The target is the succinate dehydrogenase flavin-adding protein, antitoxin of the CptAB toxin-antitoxin system, from a hydrothermal vent metagenome.

Target sequence: MSDETSTSTLTGNTFENWRRKSLFLAKRGNLESELLLAKYLETLEEISVEKSKIFRAFLSENDQNLFRWLMTFDPKMPREAVRPPDKYTQLIQEIRENYLK

Starting nanobody, numbered sequentially along the chain: QVQLVETGGGSVQAGDSLTLSCAASERISRLWSVGWYRQVPGKEREPVAALMPGLGITNYADSVEGRFTISRDNAKNTMYLRMSSLKPEDTAVYYCAALVLLRGGALILYWGQGTQVTVSS

In silico complex, binder last:
């Protein structure tokens, strides 16, 4: 693992500052979403600048949307009505997969 | 593929208690979430209770909160729904359900066969 940074990837102290602020911003009224986001952030060692911007945009979404997109516990089944914006699809897959690690 | 088998349904009087069981073919701790739904004929299935095993978080529908408790026995790969203070409006077919996370991040929902709960006044 490396603390050194490149212009396209946050590492070292720059990454740690970004992660700490992201953990603060991930605090939600919905505990499930908060814990998934925190677990994801805790296992990261670096992040690309591009993905860091997508992650911050995701954190700016309201709690109802985050919960619906992450959890898919809808009485009408996980259906198209809870489909996330395309820009978040890969991020959501990564958050979910990280939960099982 | 997860298989789910419900037991414990039956007919009871209002105010009684009843415990449903759901045996799973996978370890409960490996599932994204597990829970109970119920369905009255002619209506859509509705959530009753859910548990995220990895986070230890439970959730309940407003209509059953304080009366129903979801729990699990990891050694038996079984989850439970303890229903107390039953009301006639709790009459429904109760389904055990599980969300399984597949490689690539997809969540797939599996259902049991259902068990009838009937509450007479």

All structures and outcomes here are computed, and none has been tested by experiment.

Q: What happens when the binder's alanine 50 is mutated to glycine?

A: Predicted affinity is essentially unchanged, and the starting design remains the incumbent. Ala50 in CDR2 rests against target Phe73, and glycine gives up that contact, which appears dispensable.

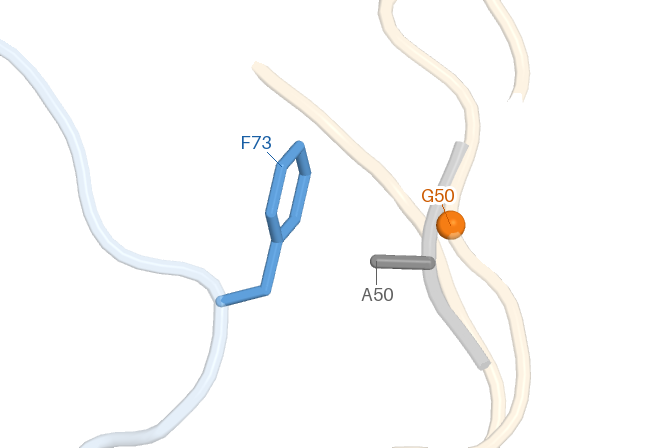
Alanine 50 to glycine near target Phe73, with old side chains gray, new ones orange and target residues blue. Throughout, dashed lines are the polar contacts of just the one model drawn; only those that persist from model to model count as bonds in the text.

Q: What about glycine 35 to serine with glycine 104 to threonine?

A: The modelled interface deteriorates, so the incumbent stays. Binder Gly35 only grazed target Phe73, while the backbone of Gly104 in CDR3 hydrogen-bonded to target Glu97. The mutant cannot be placed reliably, and either mutation could be responsible.

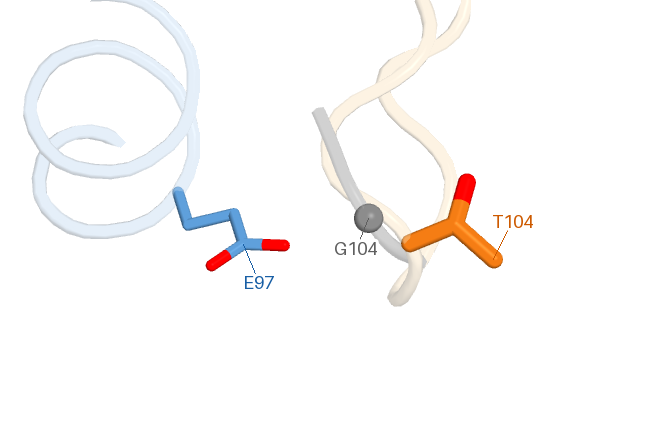
Glycine 104 to threonine near target Glu97, with the mutant overlaid on the earlier pose.

Q: How does leucine 55 to serine fare alongside glycine 104 to serine?

A: This mutant is expected to be a weaker binder and is dropped. Leu55 in CDR2 lay against target Leu35 and Tyr99, but the new contacts are uncertain. Gly104 is again replaced, and its loop may need glycine's backbone flexibility.

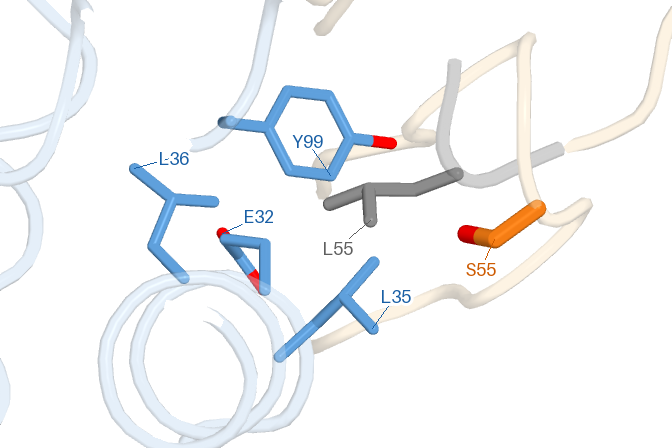
Leucine 55 to serine beside target Glu32, Leu35, Leu36 and Tyr99.

Q: What does leucine 107 to glutamate do?

A: Predicted affinity falls, and the incumbent holds. Leu107 in CDR3 leaned on target Arg96. Glutamate could in principle pair with arginine, yet no dependable pose emerges, suggesting that nonpolar packing matters more here.

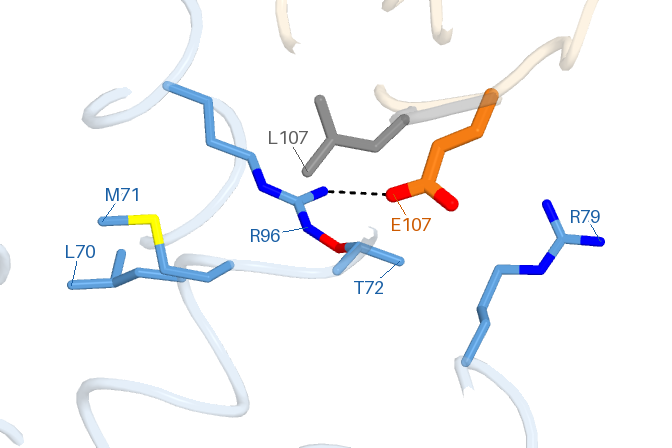
Leucine 107 to glutamate near target Leu70, Met71, Thr72, Arg79 and Arg96.

Q: What follows from glycine 54 to leucine, isoleucine 57 to asparagine and glycine 104 to serine?

A: The modelled interface deteriorates, and none is kept. In CDR2, Gly54 made a backbone hydrogen bond to target Tyr99, and Ile57 touched target Glu32 and Leu35. With the pose unresolved, the recurring loss of Gly104 is only a suspect.

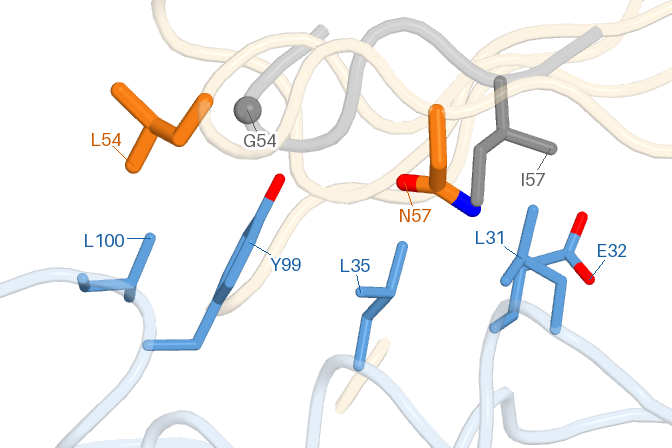
Isoleucine 57 to asparagine and glycine 54 to leucine near target Leu31, Glu32, Leu35 and Tyr99.

Q: What if alanine 50 to glycine is paired with methionine 52 to tyrosine?

A: Predicted affinity rises, and this mutant becomes the incumbent. Tyr52 in CDR2 keeps methionine's contact with target Met71, and binder Leu55 now reaches target Glu32. Since Gly50 alone was neutral, the tyrosine probably drives the gain, perhaps using room that glycine leaves.

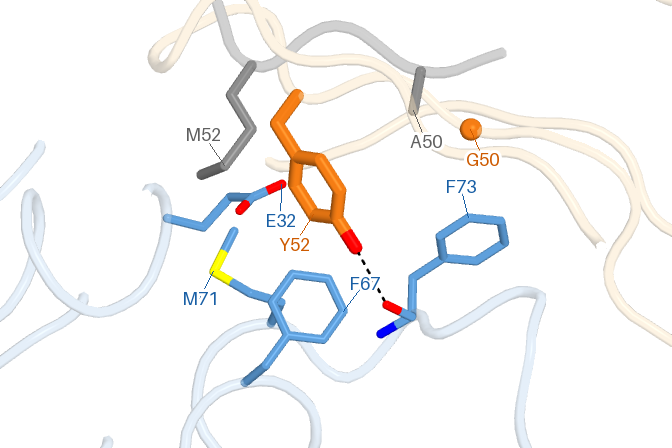
Methionine 52 to tyrosine and alanine 50 to glycine near target Glu32, Phe67, Met71 and Phe73.

Q: How do serine 33 to threonine, glycine 54 to leucine and leucine 99 to threonine perform together?

A: The modelled interface improves greatly, and all three are carried forward. Where Ser33 in CDR1 had no lasting contact, threonine meets target Met71 and Phe73. Leu54 trades glycine's hydrogen bond for packing against target Glu32, Leu35, Leu36 and Tyr99. Binder Thr99 loses leucine's contact with target Thr72, while binder Trp32 gains a hydrogen bond to the target's Leu70 backbone. Fuller coverage of this largely hydrophobic surface is a plausible cause, though no mutation is isolated.

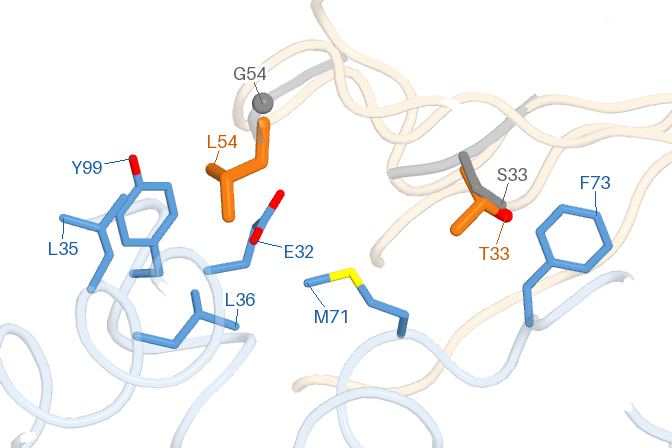
Glycine 54 to leucine and serine 33 to threonine near target Leu35, Leu36, Met71, Phe73 and Tyr99, with the old binder overlaid on the new pose.

Q: What comes of valine 34 to glutamate with leucine 55 to serine?

A: The mutant is expected to be a stronger binder and takes over as incumbent. Ser55 gives up leucine's contact with target Leu35 but hydrogen-bonds to target Glu32, a good match for a hydroxyl. Glu34, like valine, only brushes target Phe73. Elsewhere, binder Arg30 gains a salt bridge with target Glu97.

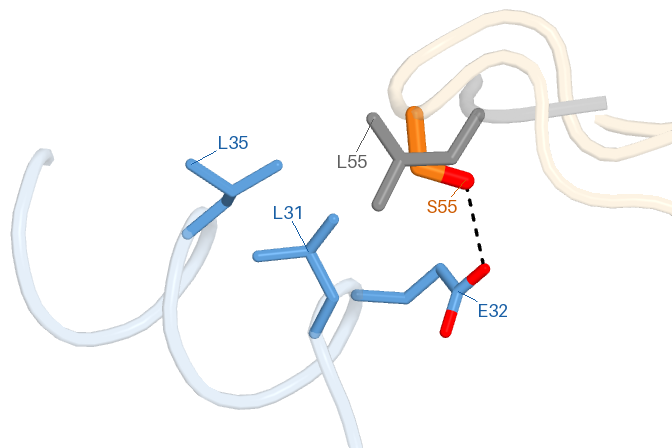
Leucine 55 to serine beside target Leu31, Glu32 and Leu35.

Q: And leucine 54 to glycine with leucine 102 to alanine?

A: Predicted affinity falls sharply, and both are discarded. Glycine forfeits Leu54's packing on target Glu32, Leu35, Leu36, Met71 and Tyr99. Position 102 in CDR3 hardly reaches target Glu97 either way, so the emptied space at 54 is the likelier cause.

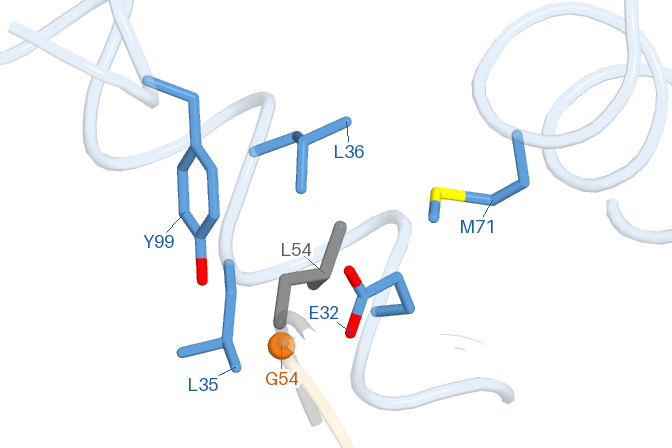
Leucine 54 to glycine near target Glu32, Leu35, Leu36, Met71 and Tyr99.

Q: What does isoleucine 57 to asparagine do alone?

A: The modelled interface improves, giving a new incumbent. Ile57 rested on target Leu31, whereas Asn57 hydrogen-bonds to target Glu32, whose carboxylate apparently favors polar neighbors. Both Asn57 and Leu54 have now been accepted with Gly104 intact, adding to the suspicion about replacing that glycine.

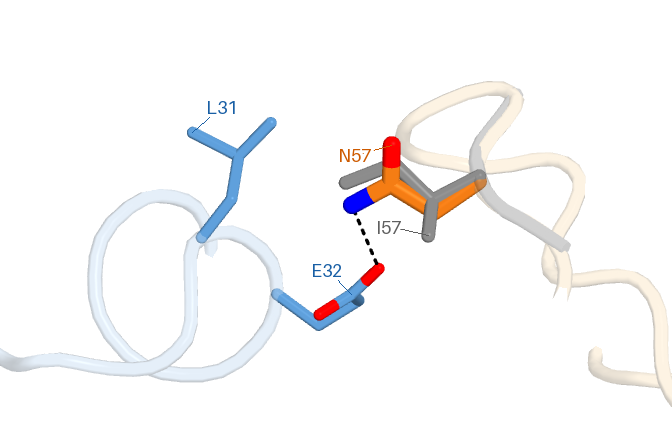
Isoleucine 57 to asparagine beside target Leu31 and Glu32.

Q: How about arginine 30 to lysine with asparagine 59 to aspartate?

A: A weaker binder is expected, so the incumbent stands. Lys30 in CDR1 still touches target Leu100 but loses the salt bridge to Glu97. Asp59 gains one with target Lys76, yet replaces a hydrogen bond to target Asp74 with a close approach of like charges. Either cost could explain the decline.

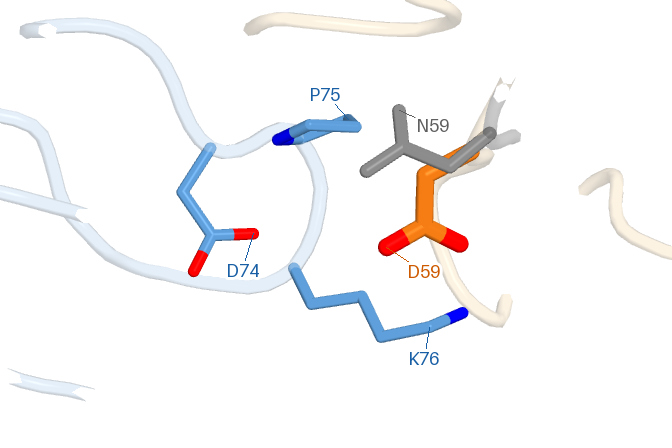
Asparagine 59 to aspartate near target Asp74, Pro75 and Lys76.

Q: What results from arginine 30 to tyrosine and glycine 105 to tryptophan?

A: The modelled interface deteriorates badly, and neither is retained. Tyr30 lies against target Tyr99 and Leu100 but lacks the Glu97 salt bridge. Trp105 in CDR3 contacts target Ile92, Gln93 and Arg96, losing glycine's backbone hydrogen bond to Arg96. The pose shifts and binder Leu54 leaves target Met71, so the added bulk may disturb the existing fit.

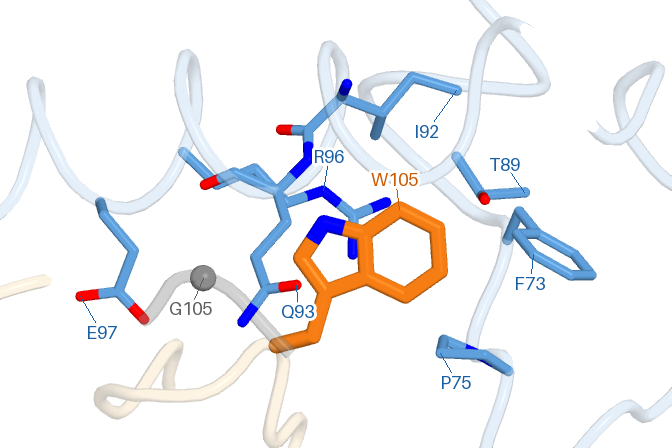
Glycine 105 to tryptophan near target Ile92, Gln93, Arg96 and Glu97.

Q: What happens with serine 55 to leucine alone?

A: Predicted affinity falls, so serine stays. Leucine regains target Leu35 but cannot hydrogen-bond to Glu32, and binder Leu54 again loses target Met71. This isolates a preference for serine in the current setting, probably for its hydroxyl and small size.

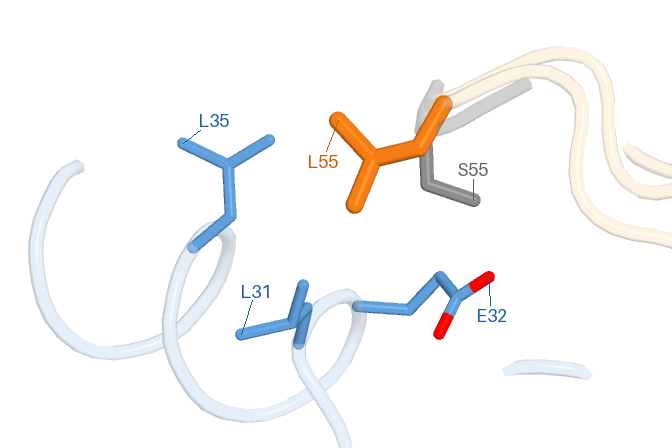
Serine 55 to leucine beside target Leu31, Glu32 and Leu35.

Q: How do tryptophan 32 to tyrosine and serine 55 to phenylalanine fare?

A: This is expected to be a much weaker binder, and the incumbent remains. Tyr32 keeps the hydrogen bond to the target's Leu70 backbone but loses tryptophan's reach to Leu36 and Leu100. Phe55 sacrifices the hydrogen bond to target Glu32 and moves onto the patch held by binder Leu54, which loses target Glu32 and Leu35. Both changes may contribute.

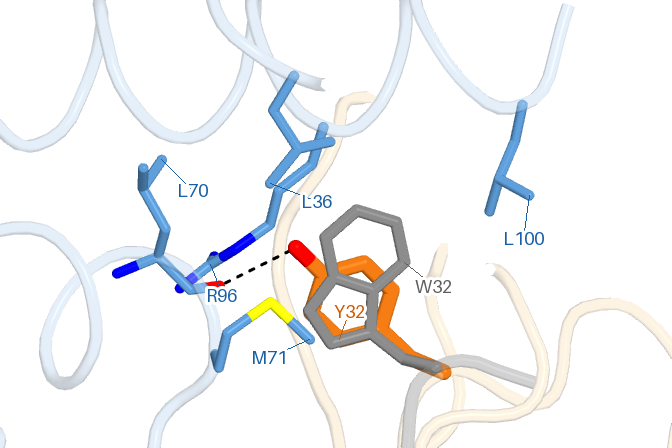
Tryptophan 32 to tyrosine among target Leu36, Leu70, Met71, Arg96 and Leu100.

Q: What about glycine 50 to isoleucine with tyrosine 52 to lysine?

A: Predicted affinity drops steeply, and the mutant is set aside. Tyr52 sat against target Glu32, Phe67, Met71 and Phe73 and hydrogen-bonded to the Phe73 backbone, while Gly50 skimmed Phe73 and Pro75. No trustworthy pose is found. Lysine may suit this mostly nonpolar site poorly, and isoleucine may crowd it.

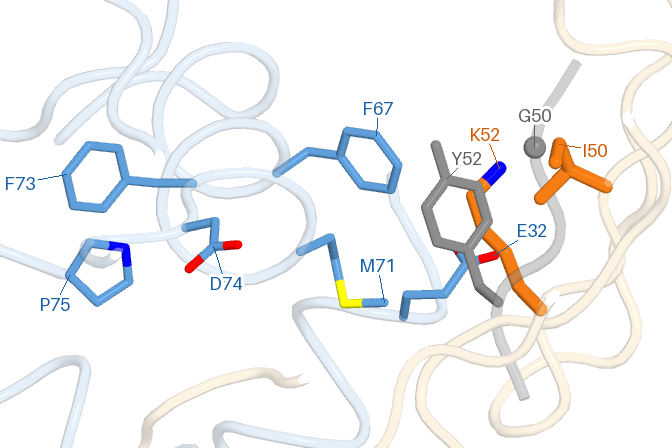
Tyrosine 52 to lysine and glycine 50 to isoleucine near target Phe67, Met71, Phe73 and Pro75.

Q: What do tyrosine 52 to serine, leucine 54 to glycine and glycine 104 to serine do?

A: The modelled interface deteriorates severely, leaving the incumbent in place. The mutant strips away the CDR2 side chains covering target Leu35, Phe67 and Met71, and alters the glycine bonded to target Glu97. Its placement is uncertain, and the effects cannot be separated.

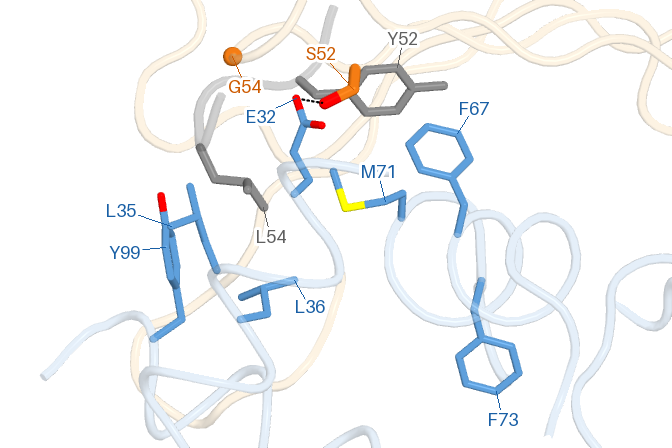
Tyrosine 52 to serine and leucine 54 to glycine near target Leu35, Phe67, Met71, Phe73 and Tyr99.

The best design overall is the incumbent established by isoleucine 57 to asparagine. It carries Thr33, Glu34, Gly50, Tyr52, Leu54, Ser55, Asn57 and Thr99, and its confidently modelled interface is far better than the starting one.

Final sequence: QVQLVETGGGSVQAGDSLTLSCAASERISRLWTEGWYRQVPGKEREPVAGLYPLSGNTNYADSVEGRFTISRDNAKNTMYLRMSSLKPEDTAVYYCAATVLLRGGALILYWGQGTQVTVSS

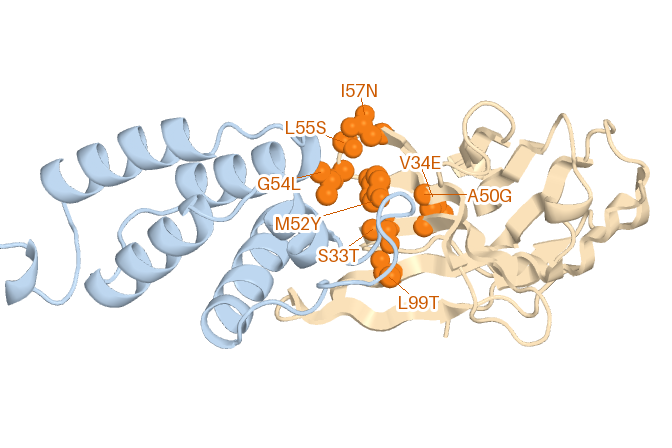
The final complex, with the target pale blue, the binder pale orange and side chains that differ from the start as orange spheres.

For this target, the predictions favor a hydrophobic core with well-matched polar edges. Large aromatics at binder positions 32 and 52, with Leu54 and Thr33, cover target Leu35, Leu36, Phe67, Met71, Phe73, Tyr99 and Leu100. Small hydrogen-bond donors at 55 and 57 serve target Glu32, Arg30 pairs with target Glu97, and neutral Asn59 bonds to target Asp74. Framework Asp62 and Glu65 form salt bridges with target Lys76, though they were never varied. In CDR3, Leu101 and Leu107 lie on target Arg96, while Gly104 and Gly105 supply backbone hydrogen bonds.

The predictions argue against bulk at 55 in the final setting and against glutamate at 107. On evidence from combined mutations, they also discourage shrinking 32, 52 or 54, losing Arg30, placing an acid beside target Asp74, and replacing glycine 104 or 105.